The target is the PTS IIA-like nitrogen-regulatory protein PtsN from Fusobacteriia.

Target sequence: MINYLTSKLLTVVDGEKNKEEVIGLLADMASENSDAVENKELFLERLFQREEVGTTGIGMGIVVPHARCESLNKIVIAVALLKNPIEFNTPDGVDAKLVILVGAPKNNNKEYLDLLAKIARKFRYKEYRENILEASNKEELIEALSGI

Starting minibinder sequence: DDDDDDDETEEVFEEVIKFVIYIVKGLFKYNSKQYSMMMMFLIFDAIEIFREELEEVEEEEEEEEEEEEEEEELEDAASEFIEDILMIFIEVLQ

All structures and binding outcomes here come from computed models of the complex, not from measurements.

## Candidate 1

What does Y35M/E53D, in the binder's second helix, do to the starting design?

Prediction: The pair is expected to hurt. Binder Tyr35 originally rests against target Arg124, while binder Glu53 only grazes target Asn109. The candidate cannot be placed reliably on the target, so its contacts offer no explanation. The starting design remains the template, the best design so far and the base for further edits.

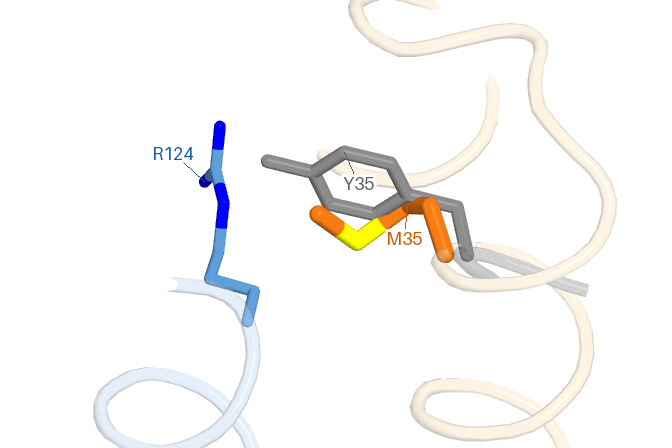
Y35M beside target Arg124, with the old side chain gray, the new one orange and the target blue. In every panel, a dashed line is a polar contact in that particular model; the text goes by what most predictions agree on, which may be fewer bonds.

## Candidate 2

How does L42A/I49V, which shortens two hydrophobic side chains on helix 2, fare?

Prediction: It is predicted to diminish binding and is dropped. In the template, Leu42 meets target Leu116 and Ala117, and Ile49 lies against target Arg68, Asn109, Tyr112 and Leu113. No dependable binding arrangement emerges after the edits. Together they may remove too much nonpolar surface, though neither can be blamed individually.

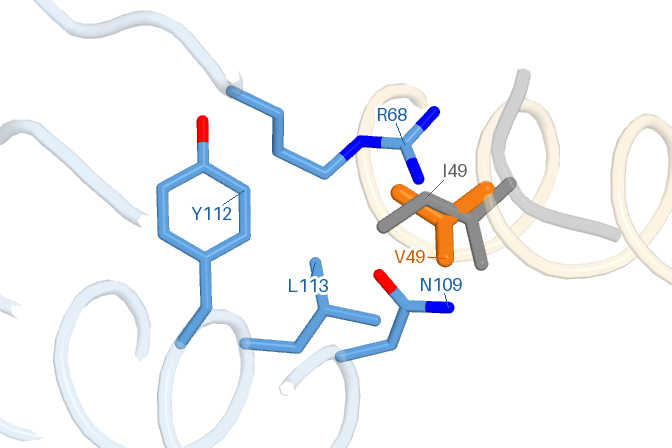
I49V with target Arg68, Asn109, Tyr112 and Leu113.

## Candidate 3

What follows from F19Y/E52A?

Prediction: These edits are expected to hurt, so the template stands. Binder Phe19, on helix 1, touches target Leu113, and binder Glu52, on helix 2, forms a salt bridge with target Arg68. Tyrosine adds a polar hydroxyl, and alanine removes the bridging charge. Either could matter, but the candidate's placement is too uncertain to tell.

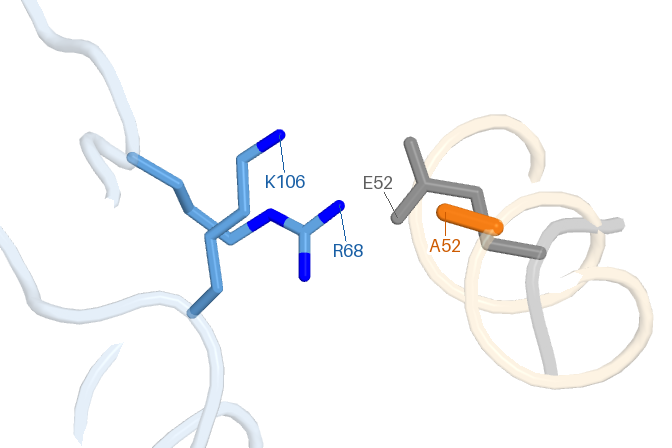
E52A with target Arg68 and Lys106.

## Candidate 4

Does D84Y, on helix 3, make a difference?

Prediction: The edit is predicted to boost binding. Binder Asp84 has no consistent partner, whereas tyrosine reaches target Asn109, Lys110 and Leu113. Its broad ring probably covers surface that the short, charged aspartate cannot. Binder Met87 also gains contact with target Leu113 and Asp114, although binder Glu91 now sits near the like charge of that aspartate. D84Y enters the template.

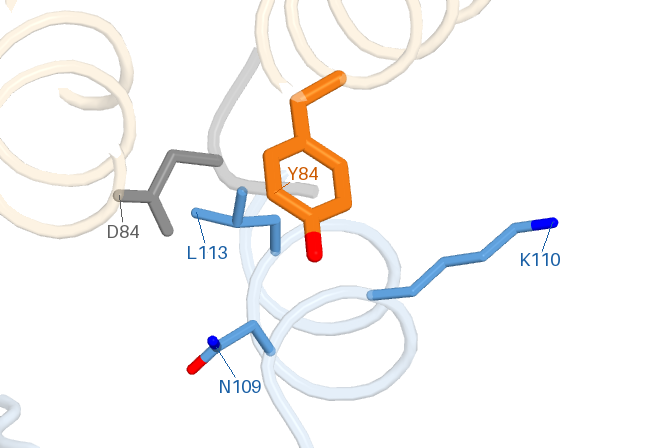
D84Y with target Asn109, Lys110 and Leu113, the old binder superimposed on the new pose.

## Candidate 5

What happens when Y84V puts valine at the same site?

Prediction: Expect it to hurt badly. The ring of binder Tyr84 spans target Asn109, Lys110 and Leu113, and with valine the model finds no convincing complex. Hydrophobic character alone seems insufficient here, perhaps because valine lacks the reach. The template keeps Tyr84.

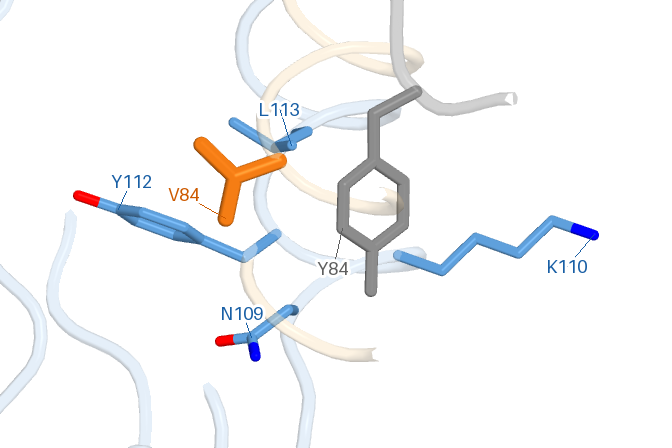
Y84V overlaid on the template's pose, with target Asn109, Lys110, Tyr112 and Leu113.

## Candidate 6

How does the binder respond to M37K/E52K/Q94M?

Prediction: The combination is predicted to diminish binding sharply and is discarded. On the template's helix 2, Met37 contacts target Gly59 and Pro91, and Glu52 pairs with target Arg68 and Lys106. The binder's terminal Gln94 makes a backbone hydrogen bond to target Arg124. Lysine at position 52 could turn attraction into repulsion, but with simultaneous edits and no trustworthy structure, that remains an inference.

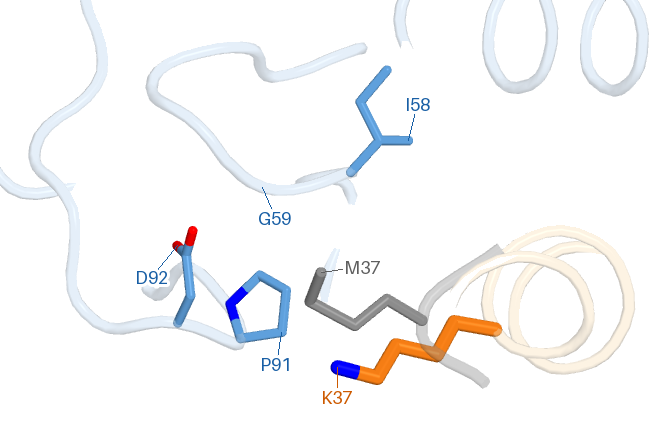
M37K overlaid on the template's pose, with target Ile58, Gly59, Pro91 and Asp92.

## Candidate 7

What is the effect of E48D/I49E, at neighboring sites on helix 2?

Prediction: The edits are expected to hurt severely. Binder Glu48 forms a salt bridge with target Arg68, while binder Ile49 nestles against target Arg68, Asn109 and Leu113. The candidate has no well-defined position on the target. One plausible cause is the cost of burying a charge where a nonpolar side chain sat. Neither edit is kept.

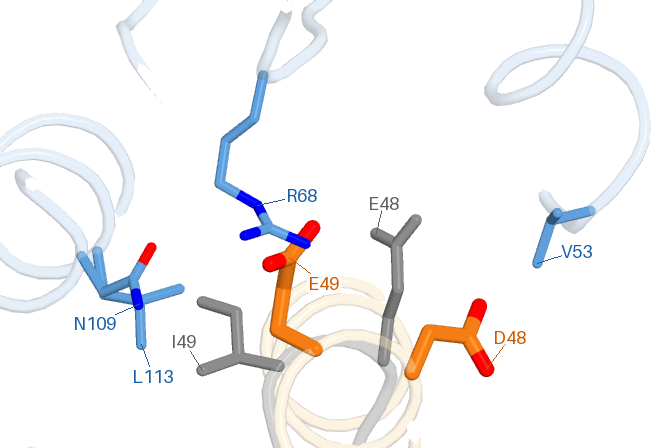
E48D/I49E overlaid on the template's pose, with target Val53, Arg68, Asn109 and Leu113.

## Candidate 8

What does a polar side chain, introduced by M38Q, do on helix 2?

Prediction: Binding is predicted to stay about the same. Binder Met38 lies against target Ala120 and Arg121. Glutamine instead contacts target Ala120 and Arg124, hydrogen bonding to the alanine's backbone and to the arginine, and binder Asp45 settles against target Arg50. The new bonds may only repay the cost of taking an amide out of water. The template retains Met38.

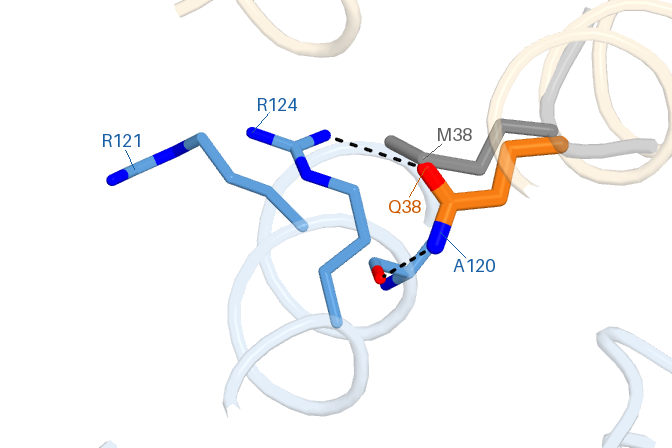
M38Q with target Ala120, Arg121 and Arg124.

## Candidate 9

Where does M38L/E91V, spanning helices 2 and 3, lead?

Prediction: This pair is expected to help. Binder Leu38 keeps methionine's contact with target Ala120 and trades Arg121 for Ile58 and Arg124. Binder Val91 stays against target Ala117 and Lys118, shedding both glutamate's salt bridge to Arg121 and its like-charge encounter with Asp114. Binder Gln94 gains a backbone hydrogen bond to target Tyr125. Better nonpolar fit and less repulsion may both contribute, and both edits join the template.

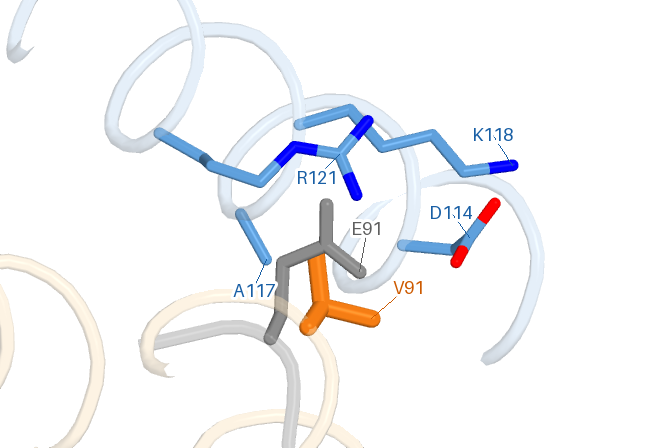
E91V with target Asp114, Ala117, Lys118 and Arg121.

## Candidate 10

What does E48D do on its own?

Prediction: Little change in binding is expected, and the template keeps Glu48. Either acid at this helix 2 site forms a salt bridge with target Arg68, so length appears to matter little. This points to I49E as the likelier problem in candidate 7, although the template has changed since.

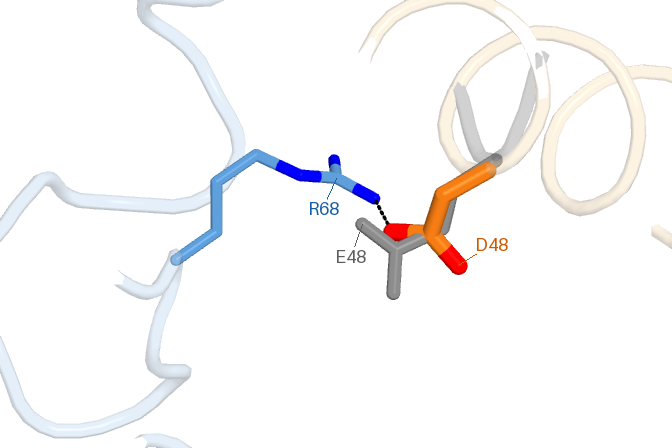
E48D with target Arg68.

## Candidate 11

How does L38A/V92L compare with the template?

Prediction: Predicted binding is essentially level. On helix 2, binder Leu38 contacts target Ile58, Ala120 and Arg124, whereas alanine merely brushes Ala120. On helix 3, binder Leu92 preserves valine's backbone hydrogen bond to target Arg124 and adds contact with Ala117 and Arg121. A gain at one site may offset a loss at the other. Neither edit is carried forward.

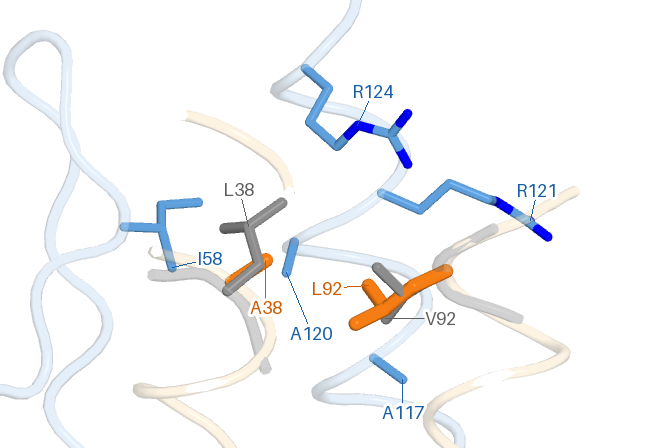
L38A/V92L with target Ile58, Ala117, Ala120, Arg121 and Arg124.

## Candidate 12

What comes of Q34L/I49V, both on helix 2?

Prediction: The pair is predicted to diminish binding greatly and is set aside. Binder Gln34 lightly touches target Phe123, Arg124 and Arg129, but leucine finds no lasting partner. Binder Val49 retains target Asn109 and Leu113 while losing Arg68. Helix 3 loosens too: Tyr84 leaves target Asn109, and Met87 leaves target Leu113 and Asp114. These scattered losses may explain the drop, without singling out either edit.

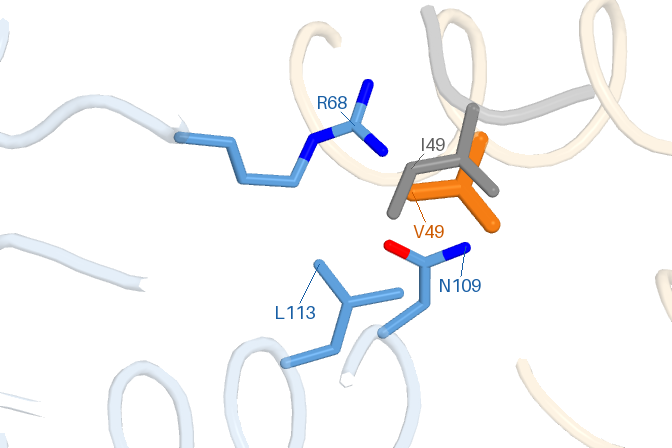
I49V with target Arg68, Asn109 and Leu113.

## Candidate 13

What about F41W/D45V/E48A, along the middle of helix 2?

Prediction: These edits are expected to hurt a great deal. Binder Phe41 sits among target Thr56, Ile58, Val64, His66, Leu116 and Ala120. Binder Asp45 pairs with target Arg50 and hydrogen bonds to His66, while binder Glu48 pairs with target Arg68. No reliable complex results. Tryptophan may crowd the pocket, and the nonpolar replacements cannot form salt bridges. The template is unchanged.

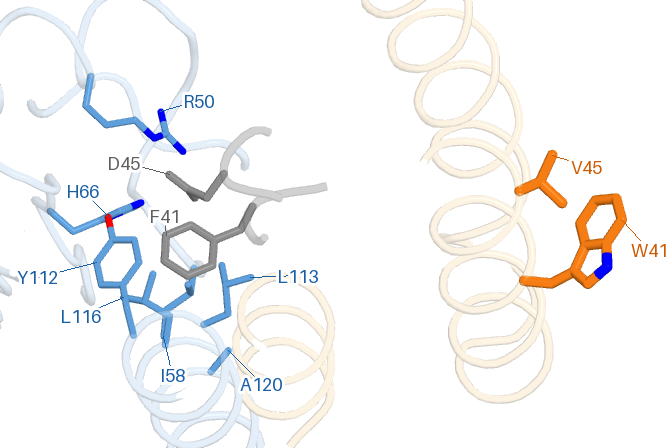
F41W/D45V overlaid on the template's pose, with target residues including Arg50, Ile58, His66 and Leu116.

## Candidate 14

How does M87L/V91A on helix 3 turn out?

Prediction: It is predicted to diminish binding. Binder Leu87 keeps methionine's contact with target Asp114 but misses Leu113. Where binder Val91 presses against target Ala117 and Lys118, alanine only skims Ala117, Arg121 and Arg124. Binder Gln94 also loses its backbone hydrogen bond to target Tyr125. Thinner coverage of the target helix is a likely cause, and both edits are dropped.

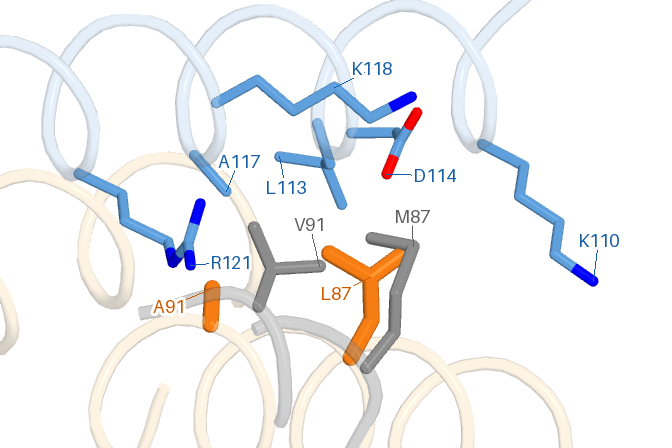
M87L/V91A with target Lys110, Leu113, Asp114, Ala117, Lys118 and Arg121.

## Candidate 15

What results from Y35D/I49V on helix 2?

Prediction: Together they are predicted to boost binding, and both enter the template. Binder Tyr35 has no stable target contact by now, whereas aspartate forms a salt bridge with target Arg124. Binder Val49 again holds target Asn109 and Leu113 but gives up Arg68.

Elsewhere in the binder, Met37 gains target Gly59 and Asp92, and Leu42 takes over target Ala120 from Phe41. Binder Phe41 also loses its backbone hydrogen bond to target Arg50, and binder Tyr84 leaves target Asn109. The new charge pair is a plausible contributor, but Y35D is not tested alone.

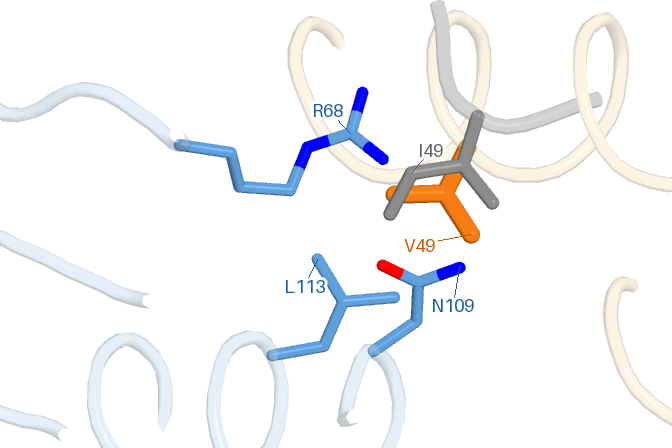
I49V beside target Arg68, Asn109 and Leu113.

## Candidate 16

Does Q34G, early in helix 2, change the picture?

Prediction: This edit is expected to hurt greatly. In the current template, Gln34 lies against target Met60 and Arg124 and hydrogen bonds to the arginine's backbone. Glycine keeps none of this and may also destabilize the helix. Binder Met37 loses target Gly59, and binder Tyr84 loses a hydrogen bond to the backbone of target Leu113. New contacts from binder Val49 and Tyr84 to target Arg68 and Lys110, respectively, apparently cannot compensate. Gln34 stays.

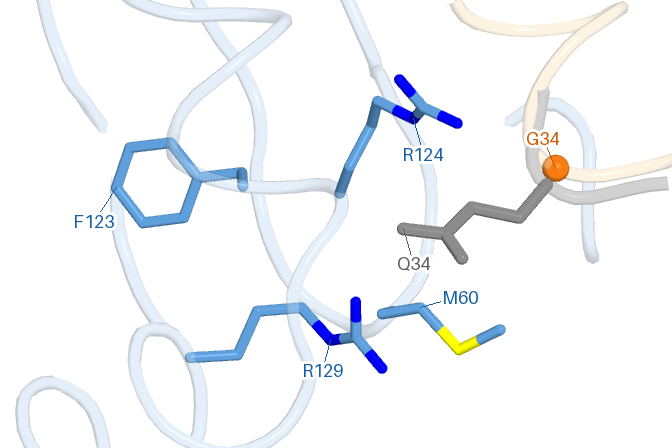
Q34G with target Met60, Phe123, Arg124 and Arg129.

## Candidate 17

How does M37R/L42V/D45E, all on helix 2, perform?

Prediction: The set is expected to help and becomes the template. Binder Arg37 keeps target Pro91 but not Gly59 or Asp92, and binder Val42 keeps target Leu116 and Ala117 but not Ala120. Binder Glu45 reproduces aspartate's salt bridge to target Arg50, hydrogen bond to His66 and contact with Leu116.

Binder Ala46 and Met87 gain target Leu113, and binder Tyr84 gains target Lys110. Meanwhile, binder Phe41, Glu48 and Val49 lose target Thr56, Arg68 and Leu113, respectively. The helices may settle into a better overall fit, but these mixed changes do not clearly explain the result.

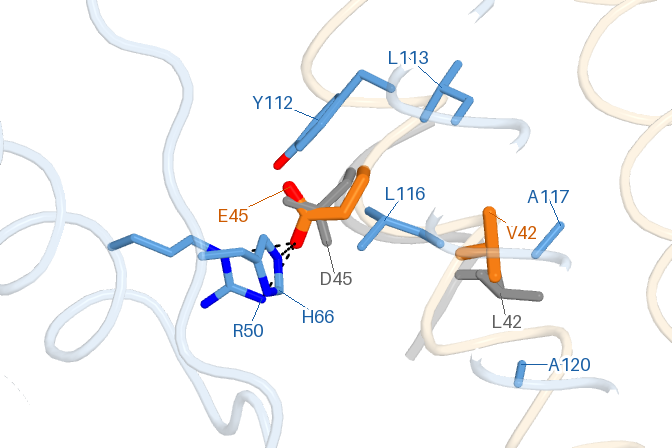
L42V/D45E with target residues including Arg50, His66, Leu113, Leu116 and Ala117.

## The resulting design

Which design comes out best?

Candidate 17 carries Y35D/M37R/M38L/L42V/D45E/I49V/D84Y/E91V. Its interface is modelled with confidence, and it is predicted to bind far better than the starting design.

Final sequence: DDDDDDDETEEVFEEVIKFVIYIVKGLFKYNSKQDSRLMMFVIFEAIEVFREELEEVEEEEEEEEEEEEEEEELEDAASEFIEYILMIFIVVLQ

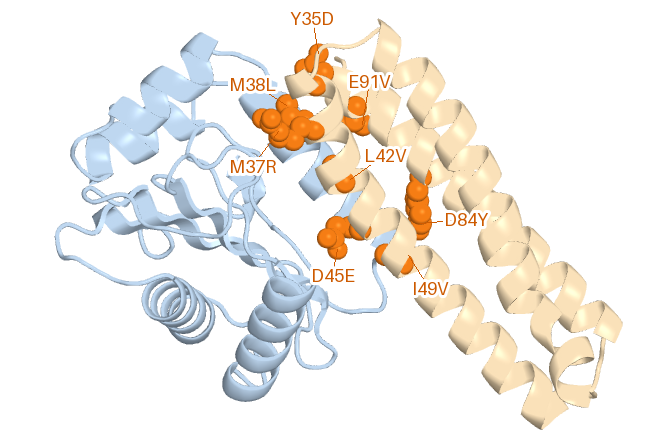
The final complex, with the target pale blue, the binder pale orange and side chains that differ from the start as orange spheres.

## What the target wants

What do the predictions favor in a PtsN binder?

They favor a nonpolar center on helix 2. Binder Phe41 fits against target Ile58, Val64, His66 and Leu116, flanked by binder Leu38 and Val42, though position 38 also tolerates glutamine. Around this center, acids at binder positions 35, 45 and 52 pair with target Arg124, Arg50 and Arg68, respectively. Glutamine is favored at position 34, beside target Met60.

On helix 3, the predictions favor covering the target helix from Lys110 to Lys118 with tyrosine at binder position 84, methionine at 87 and valine at 91. Backbone hydrogen bonds from the binder's tail to target Arg124 and Tyr125 complete the interface.

Single edits argue most clearly against glycine at binder position 34 and valine at 84. Combined edits suggest, less certainly, avoiding a charge at 49, losing the acids at 45 or 52, enlarging Phe41, or trimming positions 42 and 91 to alanine.